Scientist: The target is YobB, an uncharacterized protein from Escherichia coli.

Target sequence: MSFWKVAAAQYEPRKTSLTEQVAHHLEFVRAAARQQCQLLVFPSLSLLGCDYSRRALPAPPDLSLLDPLCYAATTWRMTIIAGLPVEYNDRFIRGIAVFAPWRKTPGIYHQSHGACLGRRSRTITVVDEQPQGMDMDPTCSLFTTGQCLGEPDLLASARRLQFFSHQYSIAVLMANARGNSALWDEYGRLIVRADRGSLLLVGQRSSQGWQGDIIPLR

Starting minibinder: SIEDEFERVIRVLEGLIKDLRLEGLYKRAEKVKEAKEEVIKAYEKGYIPVKIVFKKPEDPNVLIVIIEFITIEEALKL

Structure prediction before any mutation:
Amino acid sequence: MSFWKVAAAQYEPRKTSLTEQVAHHLEFVRAAARQQCQLLVFPSLSLLGCDYSRRALPAPPDLSLLDPLCYAATTWRMTIIAGLPVEYNDRFIRGIAVFAPWRKTPGIYHQSHGACLGRRSRTITVVDEQPQGMDMDPTCSLFTTGQCLGEPDLLASARRLQFFSHQYSIAVLMANARGNSALWDEYGRLIVRADRGSLLLVGQRSSQGWQGDIIPLR
Amino acid sequence: SIEDEFERVIRVLEGLIKDLRLEGLYKRAEKVKEAKEEVIKAYEKGYIPVKIVFKKPEDPNVLIVIIEFITIEEALKL
């Protein structure tokens, strides 16, 4: 198993412009780069400040405004996963953008299609939905998901993700806005869980398994 | 280890078979079982899967499984 260092961003959502959201994302990208992370996952709809769970979503942003994240992915050799709206059947729904070091444009996905990382591992990112086994590549060693949940939905989602990790023998990295981001190993064991605050939740895979850490921002 | 990776893939495929049977999707469950057997046979010959894709047409009795293999020797270099 290759050594692998991954991170989930956690912070209190902000109601700011897309340009300011991108700048804020870059703060986390630089922090993850200082930790030598190869993957950074943001909460659901992170590029919009995460607060659209009950309202109609706005139109997708101009992707050219996301260029700084493309440059950062290349510069730091880091895969970055962030949330944004996408257009589907005349509606705007939740989706993700995947900024990969080997790509000049982000990959845009509007449901649990998964994103491939590295040579022998892939991630499946689920936007606000419980993953199903048939949506997962069995050869993946890490599943990632961005969430923006409060109680009680947070507790229920965490329990479902832990059960999923155990049932399908896959590590799970959850980036949840506001708090309780978490990492479970491929046995369903909780490796690390964040409380509240602005931070990176970091996981490191080695021959001895997963280890976790919390890196406060500031 | 490579053996741990192989065993994990087998456990995932077994879980999918069980879930499909519980949903009444017996033809799809059989297709996953065939894929599991193929992975086992490949491992005995020195191969391990690096990608497994399930394609789900509208017909619930149809499942297409695509498996990409590499040799265990190649996997150890990654």

Colleague: All the structures and binding outcomes we discuss are computed predictions, not measurements.

Scientist: Does L78D in the binder help or hurt?

Colleague: It helps predicted binding. Leu78, the binder's last residue, rests against the target's Arg119 and Arg120. Aspartate keeps the contact with Arg120 and adds a salt bridge to Arg119, so a negative charge seems to suit this positive patch. This variant becomes the template, the best design so far, on which further substitutions are made.

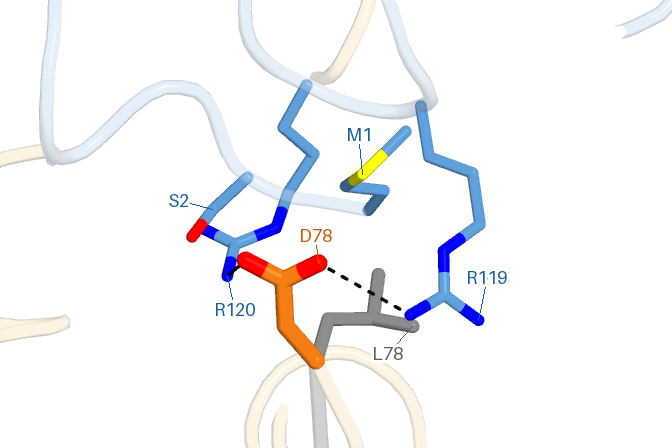
L78D, with the old side chain in gray, the new one in orange, and target residues including Arg119 and Arg120 in blue. Here and below, any dashes link polar atoms that lie close in one sampled model; only those that persist from model to model count as bonds in the text.

Scientist: Following V12F, how does the binder compare with the template?

Colleague: It is predicted to bind better. Val12, in the binder's first helix, touches the target's Pro138 and Tyr168. Phenylalanine keeps both and also reaches Gly133, probably filling this largely nonpolar surface more fully. Nearby, the target's Gln167 trades a hydrogen bond with binder Asp19 for one with the Gly15 backbone, and binder Arg8 loses its bond to target Thr139. V12F joins the template.

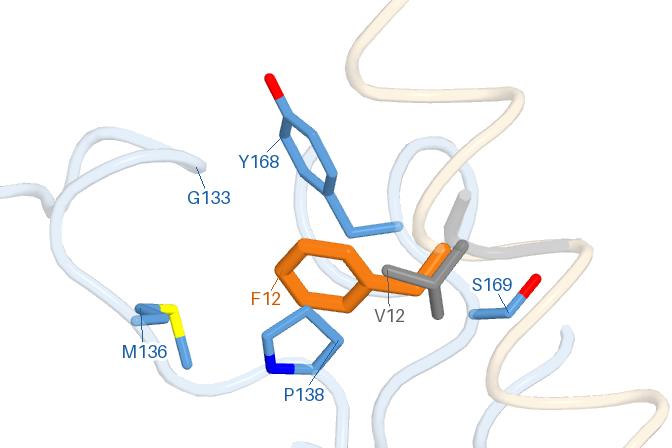
V12F among target residues Gly133, Met136, Pro138, Tyr168 and Ser169.

Scientist: Might the K56R variant be expected to bind more poorly?

Colleague: Yes, far poorer binding is expected. Lys56, in a binder loop, lies against the target's Met134 and forms a salt bridge with Asp135. With arginine, the binder has no reliable predicted placement. The charge is unchanged, so perhaps the broader guanidinium group fits badly here.

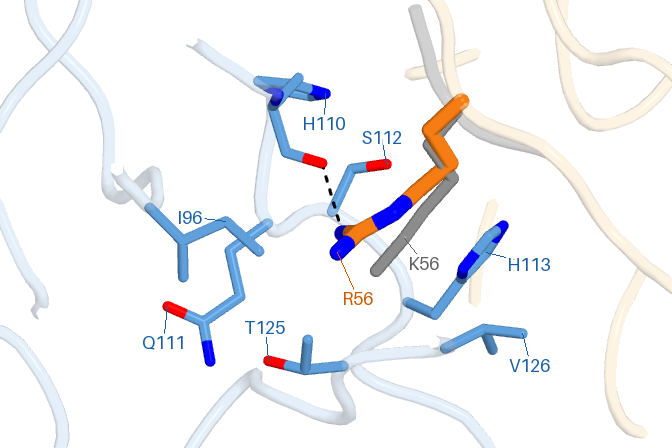
K56R, with the old binder laid onto the new pose, near target residues including His110, Gln111 and His113.

Scientist: Is R8V together with F54W predicted to strengthen or weaken binding?

Colleague: It is predicted to weaken it greatly. The binder's Arg8, in the first helix, hydrogen bonds to the backbone of target Pro138, Cys140 and Ser169. Phe54, on the binder's first strand, sits against target Met134 and Pro138. Valine cannot make those side-chain bonds and tryptophan may be too bulky, but the variant's position is uncertain and the two effects cannot be separated.

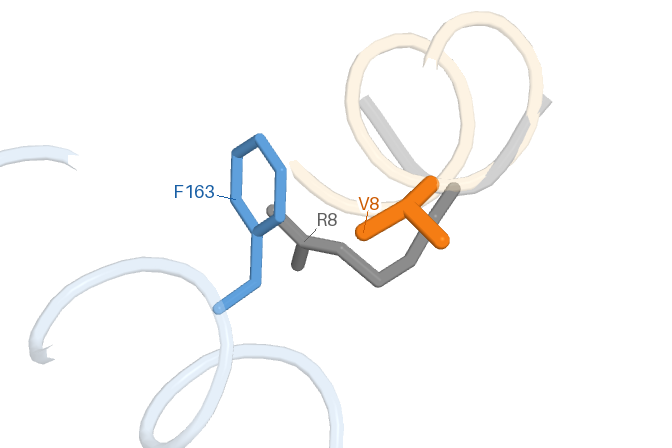
R8V near target Phe163, with the old binder overlaid on the new pose.

Scientist: What is your best estimate for V9F with R28I: does the pair strengthen, weaken or preserve binding?

Colleague: It weakens it sharply, by this estimate. Val9, in the binder's first helix, contacts target Pro138, while Arg28, in its second, only grazes target Met134. No convincing complex emerges with both replaced. A ring at position 9 might crowd the interface, or isoleucine might disturb the second helix.

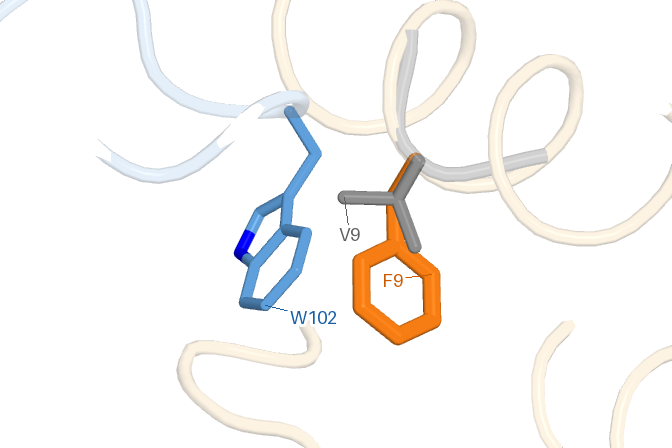
V9F near target Trp102, with the old binder superimposed on the new pose.

Scientist: Does the L16Y variant represent an improvement?

Colleague: No, a large predicted regression. Leu16, in the binder's first helix, nestles among the target's Gly133, Met134 and Tyr168. With tyrosine, the binding arrangement becomes uncertain. Its longer ring and polar hydroxyl may be hard to accommodate where leucine fits.

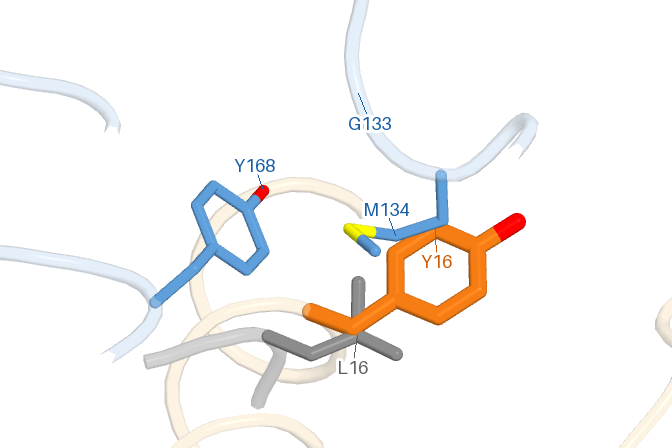
L16Y beside target Gly133, Met134 and Tyr168.

Scientist: Does A75D help or hurt?

Colleague: It hurts badly in the prediction. Ala75, in the binder's third helix, lies against target Arg120 and makes a backbone hydrogen bond with it. Although an acid beside arginine looks attractive, the variant finds no dependable placement. This close approach may need a small, uncharged side chain, and aspartate also suits helices less well.

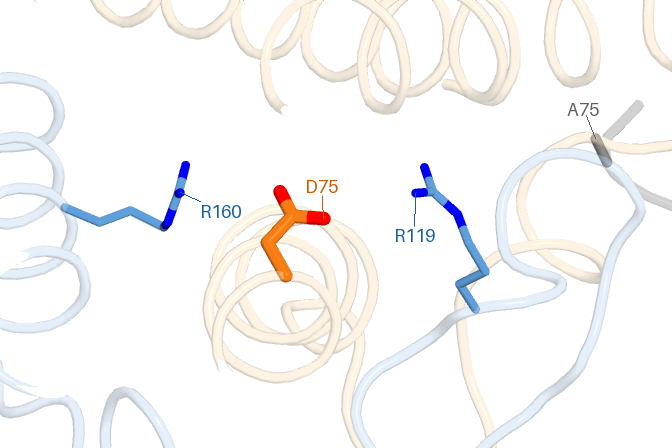
A75D near target Arg119 and Arg160, with the old binder laid onto the new pose.

Scientist: Following R8T, how does binding compare with the template's?

Colleague: It is predicted to be much worse. Besides its hydrogen bonds to the target backbone, binder Arg8 leans on target Ser141 and Ser169. Threonine is polar but probably too short to replace these contacts, and the modelled complex is unreliable. This time the loss traces to position 8 alone.

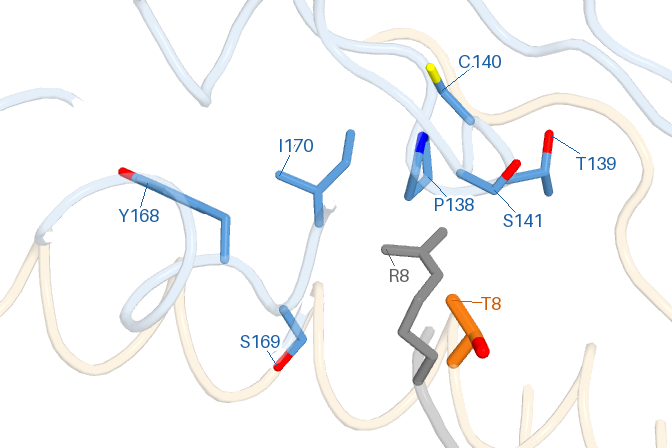
R8T with target residues including Pro138, Cys140, Ser141 and Ser169.

Scientist: Might R11K be expected to give poorer binding?

Colleague: Yes, much poorer binding is expected. Arg11, in the binder's first helix, hydrogen bonds to target Ser169, whereas lysine makes no lasting contact. Binder Arg8 also loses its bonds to target Pro138 and Cys140, and binder Glu5 moves its salt bridge from target Arg120 to Arg122. Arginine's reach and bonding geometry seem to matter beyond its charge.

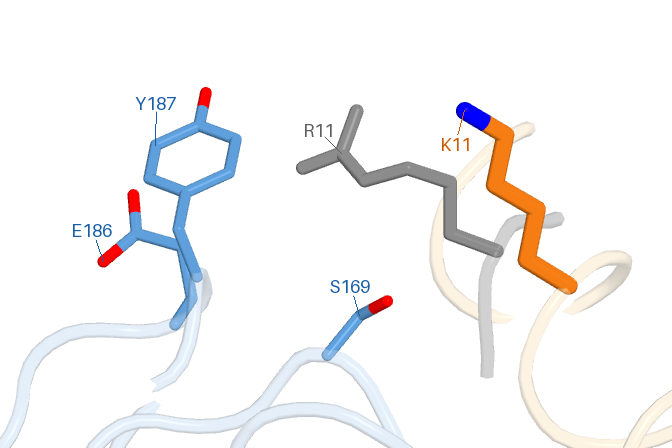
R11K with target Ser169, Glu186 and Tyr187.

Scientist: Is I72F predicted to strengthen or weaken binding?

Colleague: It is predicted to weaken it severely. Ile72, in the binder's third helix, has no consistent contact with the target, yet the variant cannot be placed with confidence. The contacts do not explain this, though the ring might upset the binder's own packing.

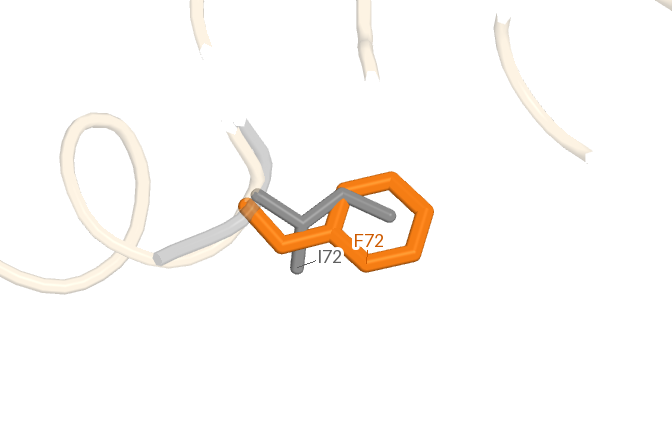
I72F, with the old binder overlaid on the new pose and no target residue close enough to draw.

Scientist: What is your estimate for E14K combined with G15A?

Colleague: The pair strengthens binding, by this estimate. Both lie in the binder's first helix, where position 14 holds no stable target contact before or after. Gly15 makes a backbone hydrogen bond to target Gln167; alanine instead presses against Gln167 and Tyr168. The binder's Asp19 and Arg8 regain their bonds to target Gln167 and Thr139, respectively. The added methyl plausibly improves packing and steadies the helix, but Lys14 may contribute too. Both enter the template.

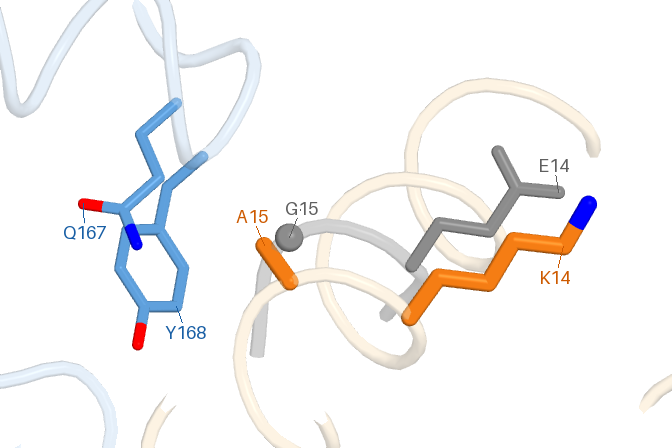
G15A and E14K with target Gln167 and Tyr168.

Scientist: Does A15G with D19E represent an improvement?

Colleague: No, a large regression in predicted binding. Glycine only brushes the target's Gln167 and Tyr168. One helical turn along, binder Asp19 hydrogen bonds to both, but the longer glutamate keeps only Tyr168. The binder's Val9 and Leu13 also lose touch with target Pro138, and new contacts with target Arg119 and Arg120 apparently do not compensate. Either substitution could be responsible.

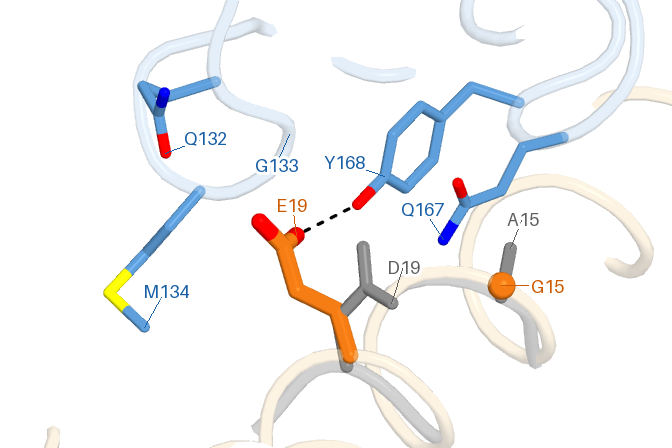
D19E and A15G with target residues including Met134, Gln167 and Tyr168.

Scientist: Does L16W help or hurt?

Colleague: It hurts predicted binding greatly. Binder Leu16's fit against target Gly133, Met134 and Tyr168 gives way to a poorly defined complex. As with tyrosine, this suggests too little room for a large aromatic ring.

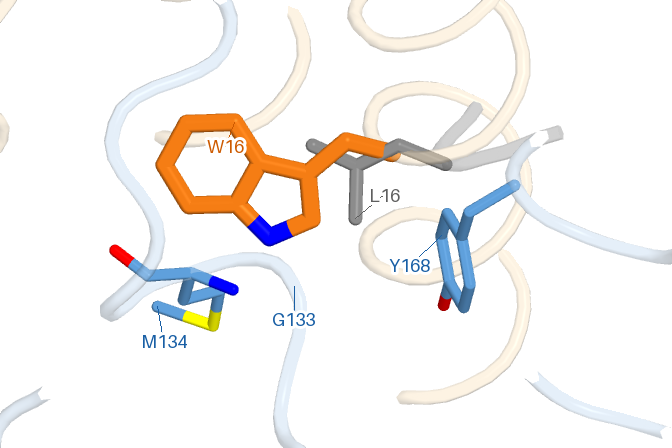
L16W beside target Gly133, Met134 and Tyr168.

Scientist: Following F12S, how does the binder compare with the template?

Colleague: It is predicted to bind far worse. Binder Phe12 now spans target Gly133, Met136, Pro138 and Tyr168, and with serine there is no trustworthy pose. Phenylalanine outdoes both valine and serine here, which suggests that broad nonpolar coverage matters.

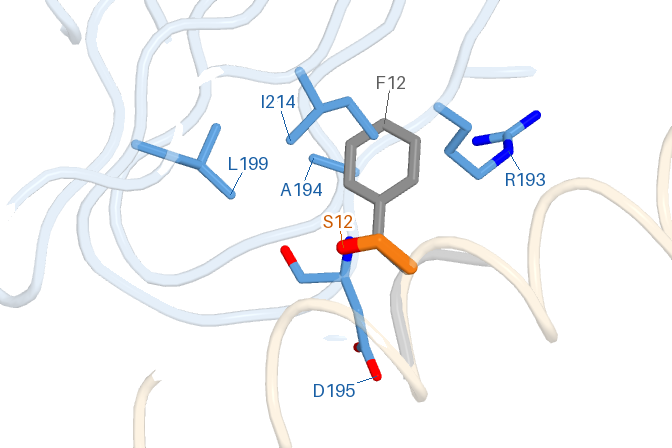
F12S near target residues including Arg193, Asp195 and Leu199, with the old binder superimposed on the new pose.

Scientist: Might L63Y with D78E be expected to bind more poorly?

Colleague: Yes, poorer binding is expected. In the current template, Asp78 forms a salt bridge with target Arg120, and glutamate reaches both Arg119 and Arg120. However, Leu63, in a binder loop, touches target Met134, and tyrosine gives up that contact. Binder Phe54 also loses Met134, while binder Leu16 loses target Gly133. The lost packing may outweigh the added charge pairing, though neither substitution is seen alone.

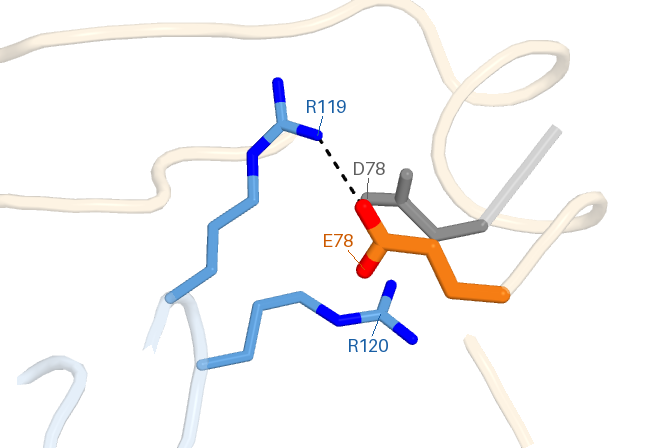
D78E with target Arg119 and Arg120.

Scientist: Is S1P predicted to strengthen or weaken binding?

Colleague: Neither; predicted binding stays about the same. The binder's first residue only skims target Met1, whether serine or proline. Elsewhere, binder Glu5 loses its salt bridge to target Arg120 and binder Glu74 gains a backbone hydrogen bond with target Arg119, with little apparent net effect. The template keeps serine.

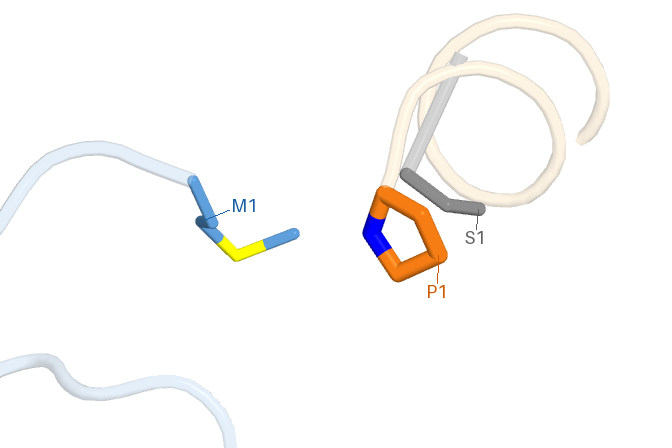
S1P beside target Met1.

Scientist: Which design is best overall?

Colleague: The one carrying L78D, V12F, E14K and G15A. It is predicted to bind far better than the starting design, with a confidently modelled interface.

Final sequence: SIEDEFERVIRFLKALIKDLRLEGLYKRAEKVKEAKEEVIKAYEKGYIPVKIVFKKPEDPNVLIVIIEFITIEEALKD

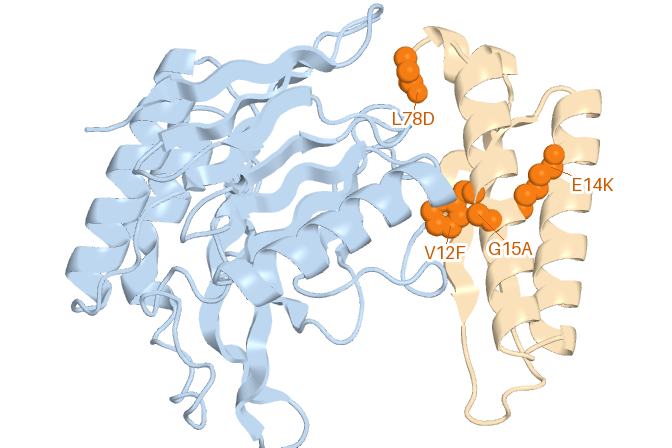
The whole final complex, with the target pale blue, the binder pale orange, and side chains that differ from the start as orange spheres.

Scientist: So what does this target want from a binder?

Colleague: The predictions favor nonpolar cover over the target's loop from Gly133 to Pro138 and over its Tyr168. On the binder, that means an aromatic Phe12 and a medium-sized aliphatic Leu16, supported by Val9, Ala15, Phe54 and Leu63. Polar contacts frame this patch: binder Arg8 and Arg11 bond to the target's backbone and Ser169, binder Asp19 to target Gln167 and Tyr168, and binder Lys56 to target Asp135. The binder's Val50 and Ile52 add backbone bonds to target Thr139 and Asp137. Beside the target's Arg119 and Arg120, the favored binder residues are a small Ala75 and an acidic Asp78.

The predictions argue against large rings at binder positions 16 and 72, a short side chain at 8, serine at 12 and aspartate at 75. They also warn against treating lysine and arginine as interchangeable, since position 11 favors arginine and position 56 favors lysine.